# Changes to an antibody Fv against a RelE/ParE family toxin

We start with an antibody Fv, made of a heavy chain (HC) and a light chain (LC), whose three HC loops sit on a largely helical surface and a neighbouring strand of its target. That target is a type II toxin-antitoxin system RelE/ParE family toxin from Chloroflexota. All structures here are predicted, and each effect comes from comparing modelled interfaces, with nothing measured.

The target: MTYSIKLSTSVTDSLKQLDKRLLQRVLKKIKWLSENFEKTKQVQLTGPYSGLYKYRIGNYRLIYSIDHTEKVIFVAYFAHRSDAYKKH

The starting design: VH: EVQLVESGGGLVQPGGSLRLSCAASGFEFLFYSMHWVRQAPGKGLEWVASIQLFDGNTSYADSVKGRFTISADTSKNTAYLQMNSLRAEDTAVYYCARSDLTFSSSRSPSGYLHYWGQGTLVTVSS VL: DIQMTQSPSSLSASVGDRVTITCRASQSISSSLAWYQQKPGKAPKLLIYSASSLQSGVPSRFSGSRSGTDFTLTISSLQPEDFATYYCQQAYSLPWTFGQGTKVEIK

Folding the sequences together gives this model.
Amino acid sequence: MTYSIKLSTSVTDSLKQLDKRLLQRVLKKIKWLSENFEKTKQVQLTGPYSGLYKYRIGNYRLIYSIDHTEKVIFVAYFAHRSDAYKKH
Amino acid sequence: EVQLVESGGGLVQPGGSLRLSCAASGFEFLFYSMHWVRQAPGKGLEWVASIQLFDGNTSYADSVKGRFTISADTSKNTAYLQMNSLRAEDTAVYYCARSDLTFSSSRSPSGYLHYWGQGTLVTVSS
Amino acid sequence: DIQMTQSPSSLSASVGDRVTITCRASQSISSSLAWYQQKPGKAPKLLIYSASSLQSGVPSRFSGSRSGTDFTLTISSLQPEDFATYYCQQAYSLPWTFGQGTKVEIK
């Protein structure tokens, strides 16, 4: 059983602003994560955000939560590696 | 202001070939899937082919497999349907349509056709 | 392949009438059902998706419902612009399939 991925409105808006080549790479990685989630090591954030996880795509991060009952990955945040730390 | 404009329809003999185009505007092309749906004169709707634009994943109806090829040029925001070995039963108005992107391994792409072009007529006769 | 059977094939009605069109799936499709309207010489237009969700810009007199594998499109008060052919479509699995259509004609 694979996981589905849902993107927040903030993430969708951010993705639509990427140049086409980068957008294509990011979308392919998100699809791959959906198909391979159970085989992927989930890297948890520390401190006050310990309920959330991160996934690296080049110089960017997806910040997500997991609903294991519904098998849904909710992507709440997408940011450049240098910016993601500052906002959390 | 989503627009889909089909072109390339016309009269062709059985066994011939034709390429349809669907020019898209008003949205981020890679973020969606494109589809061809046809309607024979006086008949209902039949799904033909689909392409998920960011990865090029394609699907075809059994009636067209091996004869039709869906493709896209993401730099021109255009999808194509190459139709080879045409038969009389391929005579129809061909619509292109757009659906939302999904990240579910069981239902990719979405089958909800939120936007449609005006259609282009393909006639296959002797 | 999932077959979609619409009923009736055609109907005649007057402006102001309540109109009901049904569509039955040959197997469970959850709520993965769309309704389209098509006028002569025009492309289909999405009315309802996910069985009951109204597409943006579609008048509220259109509604959809589900009971098991039976789906219903209802027009609460028929308007002159609603005379058209209506199609259901399952969006559950490939190949996506359409009902044969229901023609709504003026009486």

Numbering runs sequentially along each chain, without an antibody scheme. In CDR-H1, HC Glu28, Leu30 and Phe31 gather around target Leu23. In CDR-H2, HC Phe54 and Asp55 meet target Lys28 and Lys31. In CDR-H3, HC Leu101 rests on target Leu27, and HC Phe103 reaches the strand at target Ile5. We compare each variant with the reference, the best design so far.

1. We begin with isoleucine in place of both HC Phe31, which lies against target Thr12, Leu15, Lys16 and Leu23, and HC Phe103, which contacts target Ile5, Ile30, Lys31 and Ser34. Relative to the reference, the pair is predicted to disfavor complex formation. HC Ile103 gains a backbone hydrogen bond with target Ile5, but HC Ile31 keeps only target Leu23, and HC Asn77 loses its hydrogen bond to target Lys20. The shrunken CDR-H1 contact is a plausible cause.

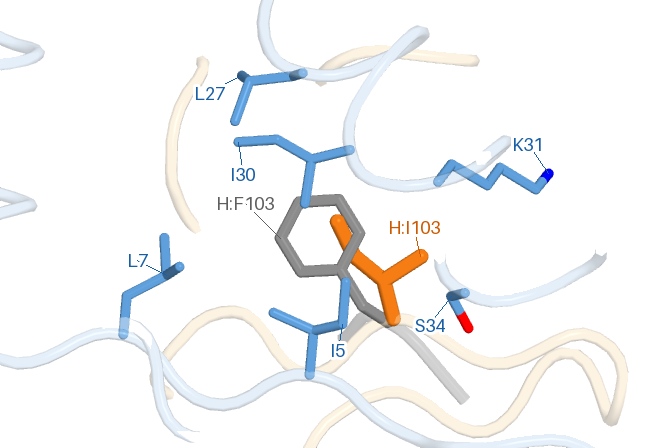
Isoleucine in place of HC Phe103 near target Ile5, Ile30 and Lys31, with the old side chain gray, the new one orange and target residues blue. Only one of the repeated predictions is pictured each time, with dashes for its possible hydrogen bonds; the description keeps to bonds found in a majority of the models.

2. Next comes arginine in place of HC Phe54, which covers target Leu27, Lys28 and Lys31, with glutamate in place of HC Asp55, which forms a salt bridge with that Lys31. After these changes, the Fv is expected to bind far more loosely. It has no reliable modelled position. Arginine may be repelled by the lysines, though either change could contribute.

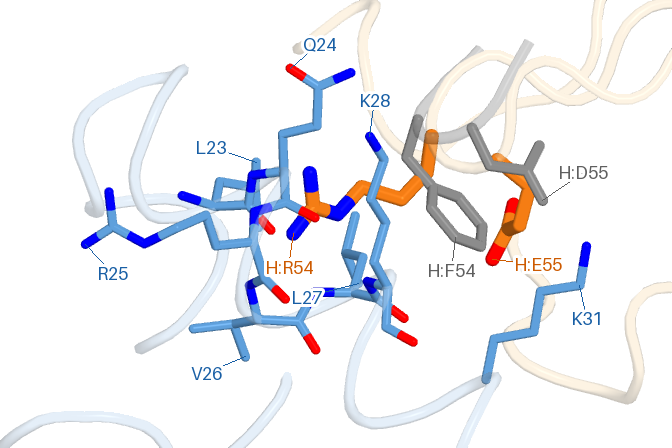
Arginine and glutamate in place of HC Phe54 and Asp55, overlaid on the earlier pose near target Leu27, Lys28 and Lys31.

3. Now take tryptophan in place of HC Glu28, which leans on target Leu23. Against the target, this makes for a much worse predicted binder. The Fv cannot be placed with confidence, which suggests that so large a ring is hard to accommodate here.

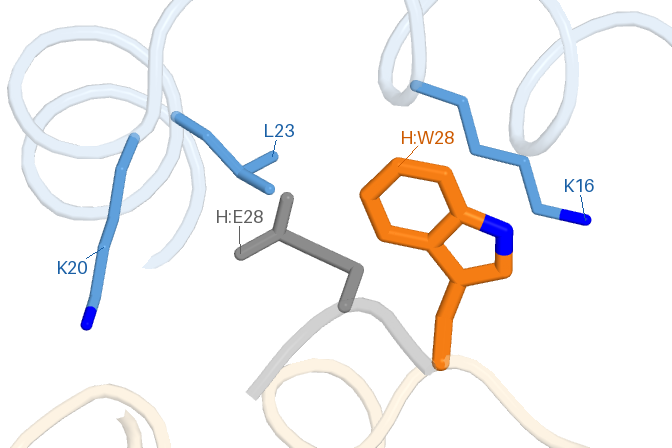
Tryptophan in place of HC Glu28, near target Lys16, Lys20 and Leu23.

4. This variant has aspartate in place of HC Leu30, which touches target Lys20, Leu23 and Gln24, and glutamate in place of HC Asp55, the partner of target Lys31. Once they are introduced, the Fv becomes a far weaker binder in the prediction. No dependable arrangement emerges. Putting a charge where leucine packed is probably costly, and the longer acid may also matter.

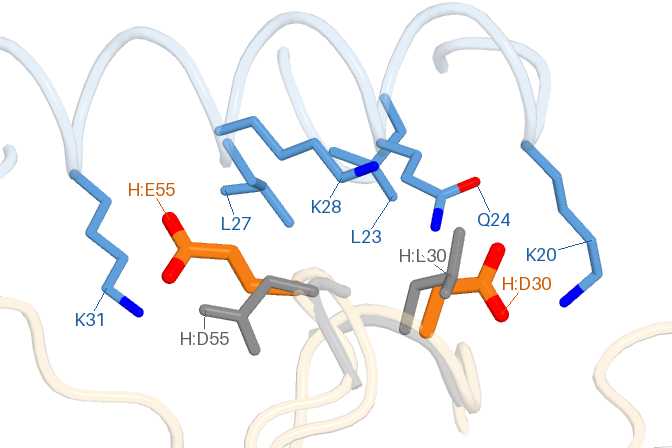
Aspartate and glutamate in place of HC Leu30 and Asp55, overlaid on the earlier pose near target Lys20, Leu23 and Lys31.

5. Now take threonine in place of HC Glu28, the neighbour of target Leu23. Relative to the reference, this is predicted to favor complex formation, and the variant becomes our reference. HC Thr28 only grazes target Lys16 and Leu23, so the benefit may lie in a small, neutral residue letting the loops settle. In this model, HC Tyr32 hydrogen-bonds to target Lys16, and the HC Phe103 backbone pairs with that of target Ile5.

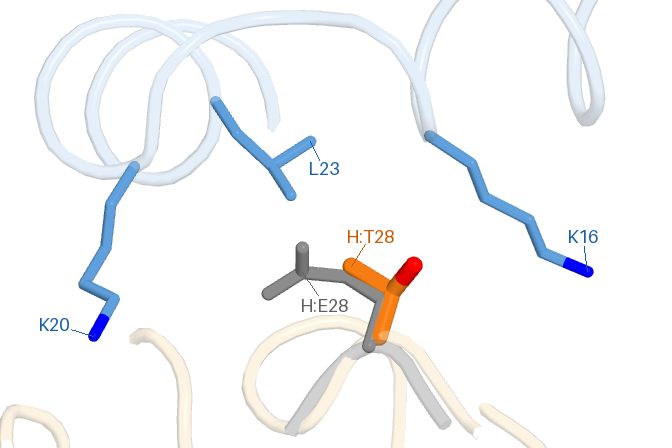
Threonine in place of HC Glu28, near target Lys16, Lys20 and Leu23.

6. With HC Thr28 carried forward, we have serine in place of HC Leu30, now against target Lys20 and Gln24, and asparagine in place of HC Phe54, over target Leu27, Lys28 and Lys31. Afterwards, the Fv is expected to bind much more loosely. Its placement is uncertain, probably because two hydrophobic contacts give way to smaller, polar groups.

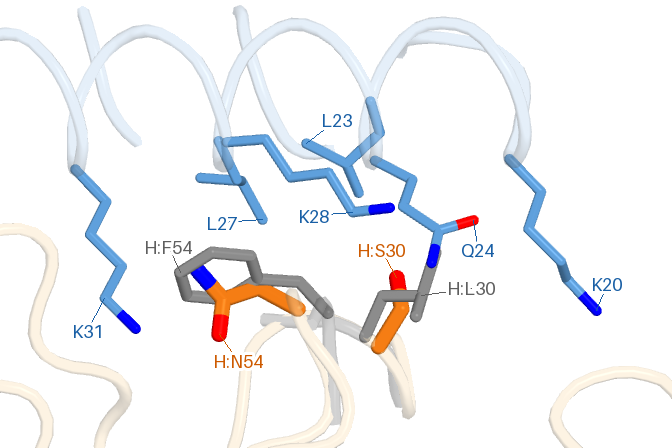
Serine and asparagine in place of HC Leu30 and Phe54, overlaid on the earlier pose near target Lys20, Gln24 and Leu27.

7. At those same two contacts, consider isoleucine in place of HC Leu30 and leucine in place of HC Phe54. These make for a much worse predicted binder. Yet HC Ile30 meets target Leu23 and Gln24, and HC Leu54 keeps the ring's partners. The contacts do not explain the drop, though exact shape may matter.

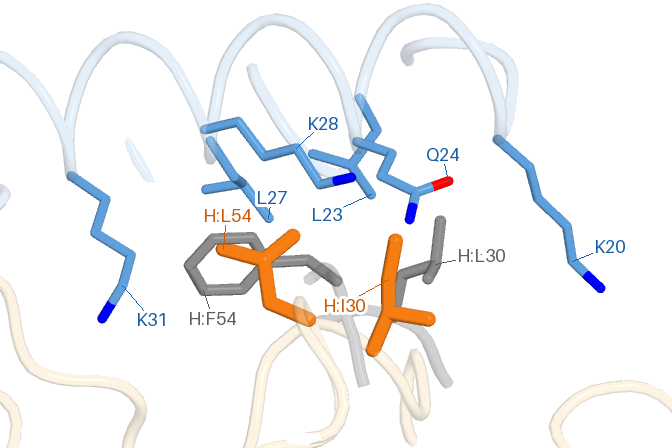
Isoleucine and leucine in place of HC Leu30 and Phe54, near target Leu23, Gln24 and Leu27.

8. Here we have asparagine in place of HC Leu30, which rests on target Lys20 and Gln24. Once it is introduced, the Fv becomes a weaker binder in the model. The amide hydrogen-bonds to the backbone of target Lys20, but leucine's packing is gone, and HC Phe31 and Leu101 leave target Leu27. One polar bond apparently cannot repay that.

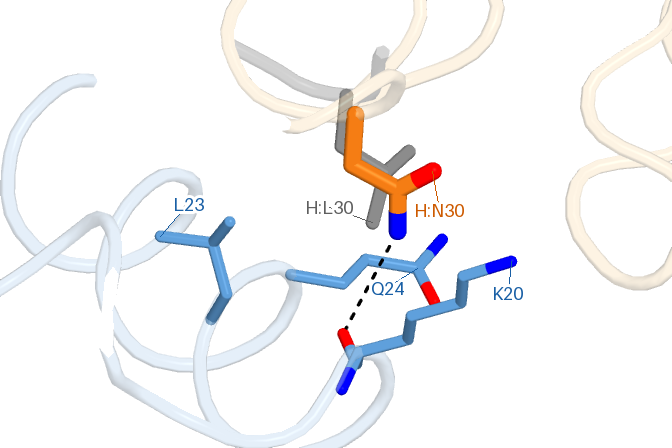
Asparagine in place of HC Leu30, near target Lys20, Leu23 and Gln24.

9. Next is tryptophan in place of HC Thr28, which brushes target Lys16 and Leu23, with glutamate in place of HC Phe54, over target Leu27, Lys28 and Lys31. Relative to the reference, the pair is predicted to strongly disfavor complex formation. No trustworthy pose results. Tryptophan already fares badly alone, so we cannot tell what glutamate contributes.

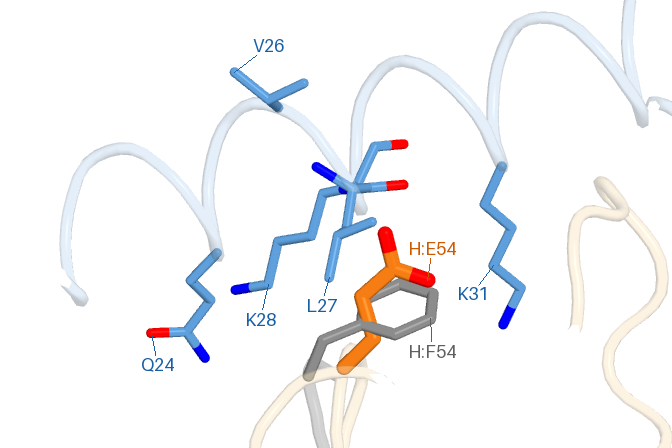
Glutamate in place of HC Phe54, overlaid on the earlier pose near target Leu27, Lys28 and Lys31.

10. Consider glutamine in place of HC Leu30, again at target Lys20 and Gln24. After this change, the Fv is expected to bind more loosely. Glutamine hydrogen-bonds to the backbone of target Lys20 and lies against target Lys20 and Leu23, while HC Leu101 loses target Leu27. Even with some packing, an amide seems a poor substitute for leucine.

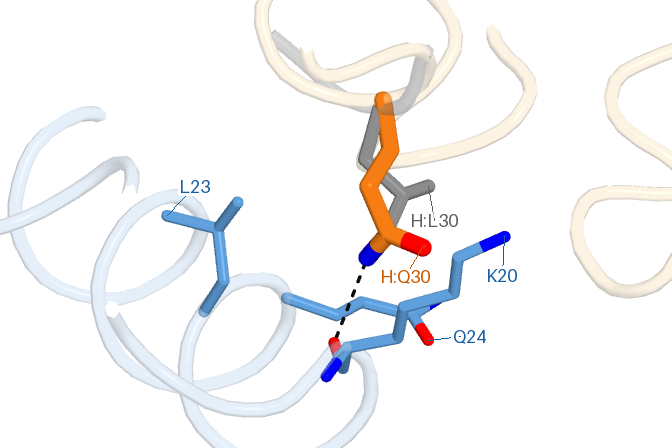
Glutamine in place of HC Leu30, near target Lys20, Leu23 and Gln24.

11. This variant has tyrosine in place of HC Thr28, beside target Lys16 and Leu23, and methionine in place of HC Phe103, against target Ile5, Ile30 and Lys31. Together they make for a far worse predicted binder. Methionine keeps the old contacts, and tyrosine presses on both its target neighbours. HC Phe31 gains target Leu23 and HC Thr74 bonds to target Lys20, while HC Leu101 loses target Leu27. These contacts leave so large a decline unexplained.

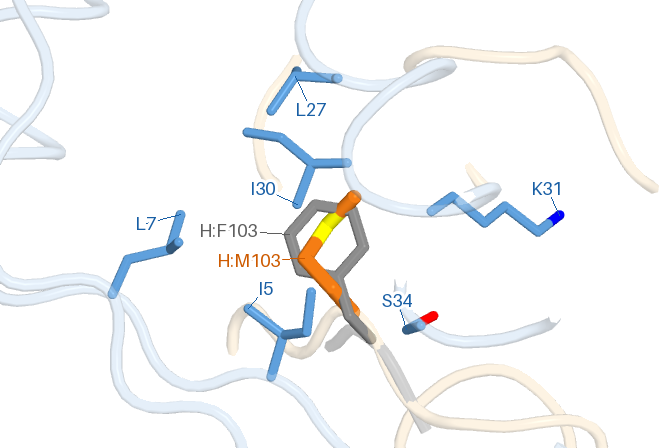
Methionine in place of HC Phe103, near target Ile5, Ile30 and Lys31.

12. Now we have isoleucine in place of HC Tyr32, which hydrogen-bonds to target Lys16, and aspartate in place of HC Leu53, which has no consistent target partner. With both introduced, the Fv becomes a much weaker binder in the prediction. Its position is unresolved. Isoleucine's side chain cannot make that bond, and the new charge may disturb CDR-H2.

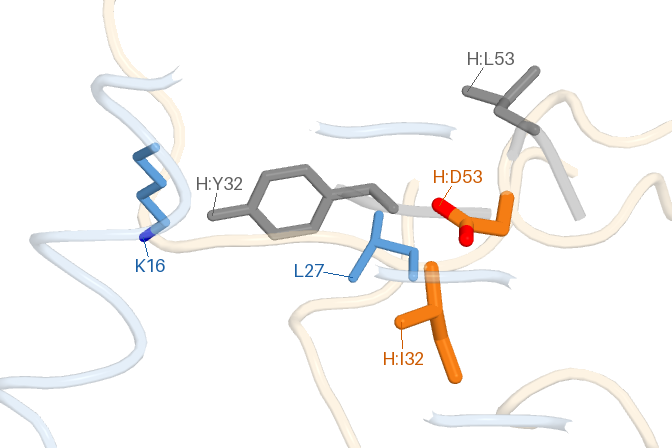
Isoleucine and aspartate in place of HC Tyr32 and Leu53, overlaid on the earlier pose near target Lys16 and Leu27.

13. Take methionine in place of HC Tyr32 and asparagine in place of HC Asp55, the respective partners of target Lys16 and Lys31. Relative to the reference, these are computed to strongly disfavor complex formation. The model finds no convincing fit, perhaps because a hydrogen bond and a salt bridge go together.

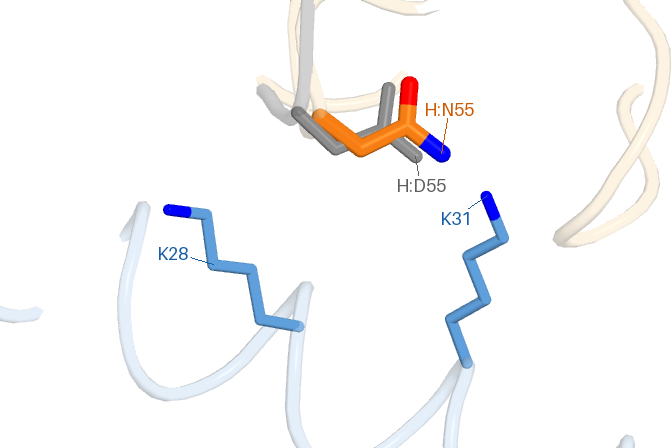
Asparagine in place of HC Asp55, overlaid on the earlier pose near target Lys28 and Lys31.

14. Next comes asparagine in place of HC Gln52, which skims target Lys31, with leucine in place of HC Phe54, over target Leu27, Lys28 and Lys31. After these changes, the Fv is expected to bind far more loosely. It cannot be placed reliably. Losing the ring is a likely factor, though no variant isolates it.

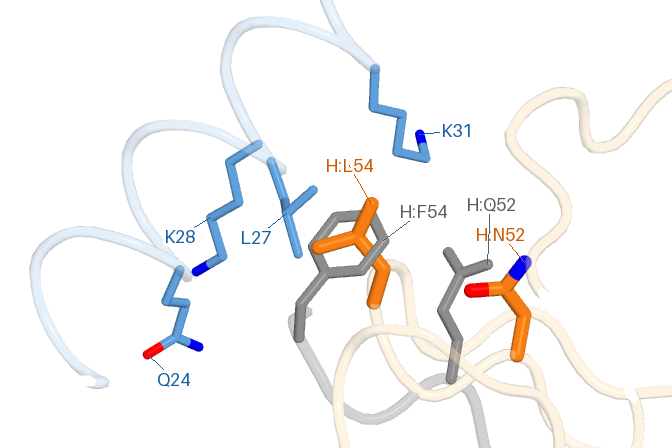
Asparagine and leucine in place of HC Gln52 and Phe54, near target Leu27, Lys28 and Lys31.

15. Consider alanine in place of HC Phe103, which nestles among target Ile5, Ile30 and Lys31. This makes for a much worse predicted binder. No clear pose remains. Alanine could still form the backbone hydrogen bonds, so the missing ingredient is probably hydrophobic bulk.

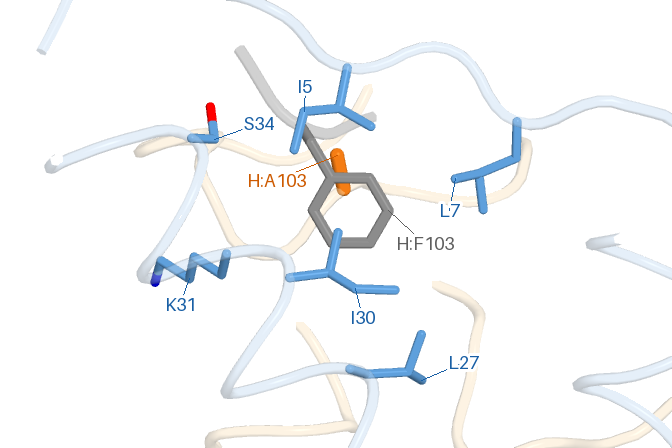
Alanine in place of HC Phe103, overlaid on the earlier pose near target Ile5, Ile30 and Lys31.

16. Here we have glutamine in place of HC Tyr32, the hydrogen-bond partner of target Lys16. Once it is introduced, the Fv becomes a far weaker binder in the model. The complex is left poorly defined. Glutamine can hydrogen-bond too, so tyrosine's reach or rigid ring probably matters.

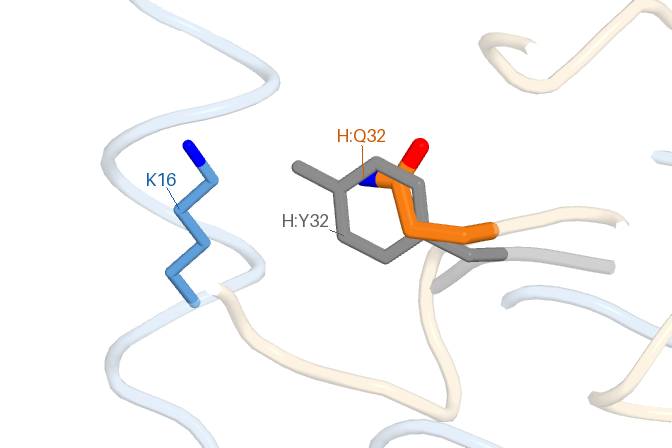
Glutamine in place of HC Tyr32, near target Lys16.

17. This variant has isoleucine in place of HC Phe103, against target Ile5, Ile30 and Lys31, and glycine in place of HC Ser104, which grazes target Ser4 and Ser34. Relative to the reference, the pair is predicted to favor complex formation, and both are kept. HC Ile103 retains that packing and the backbone bond with target Ile5, but loses the bond to target Ser34. HC Gly104 lightly brushes target Thr2, Tyr3, Ser4 and Ser34, and HC Leu101 leaves target Leu27. A strand-favoring isoleucine beside a flexible glycine may suit the target's strand, but neither can be credited alone.

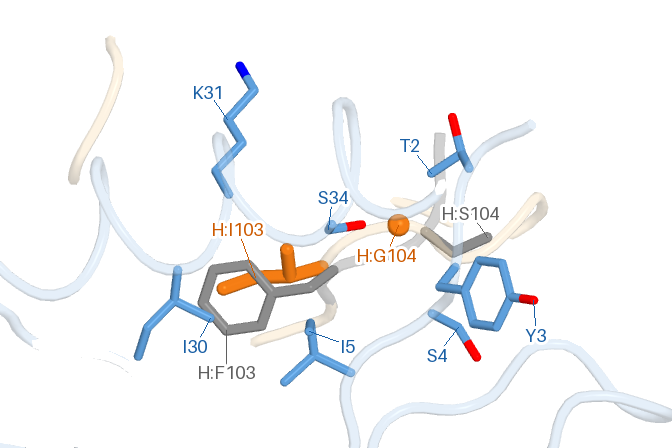
Isoleucine and glycine in place of HC Phe103 and Ser104, near target Ser4, Ile5, Ile30 and Ser34.

The best design overall therefore carries HC Thr28, Ile103 and Gly104, with the LC unchanged. It is predicted to be a far better binder than the start, with moderate confidence in its interface.

The final design: VH: EVQLVESGGGLVQPGGSLRLSCAASGFTFLFYSMHWVRQAPGKGLEWVASIQLFDGNTSYADSVKGRFTISADTSKNTAYLQMNSLRAEDTAVYYCARSDLTIGSSRSPSGYLHYWGQGTLVTVSS VL: DIQMTQSPSSLSASVGDRVTITCRASQSISSSLAWYQQKPGKAPKLLIYSASSLQSGVPSRFSGSRSGTDFTLTISSLQPEDFATYYCQQAYSLPWTFGQGTKVEIK

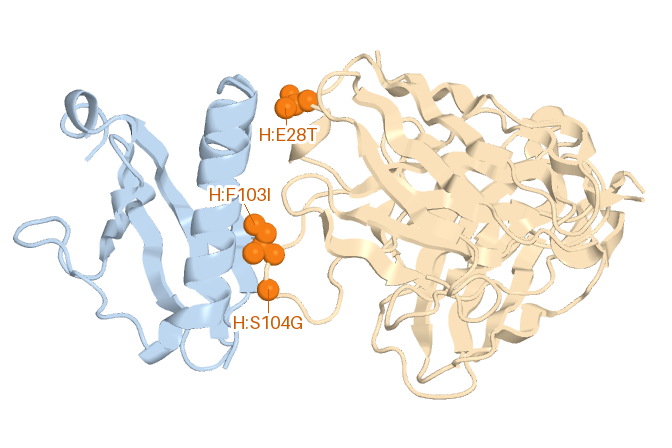
The whole final complex, with the target pale blue, the binder pale orange and side chains that differ from the start as orange spheres.

So what does this target want? Along its helical surface, the predictions favor leucine at HC 30 against target Lys20, Leu23 and Gln24, and phenylalanines at HC 31 and 54, both reaching target Leu27. They favor HC Tyr32 bonded to target Lys16 and HC Asp55 paired with target Lys31, although the evidence for HC 31, 54 and 55 comes only from paired changes. At HC 28, they prefer a small, neutral threonine. By the strand, they favor a substantial hydrophobic residue at HC 103 with its backbone bonded to target Ile5, best seen as isoleucine followed by glycine. They argue against bulky rings at HC 28, polar residues at HC 30, alanine at HC 103, and giving up the aromatic side chains at HC 31, 32 and 54.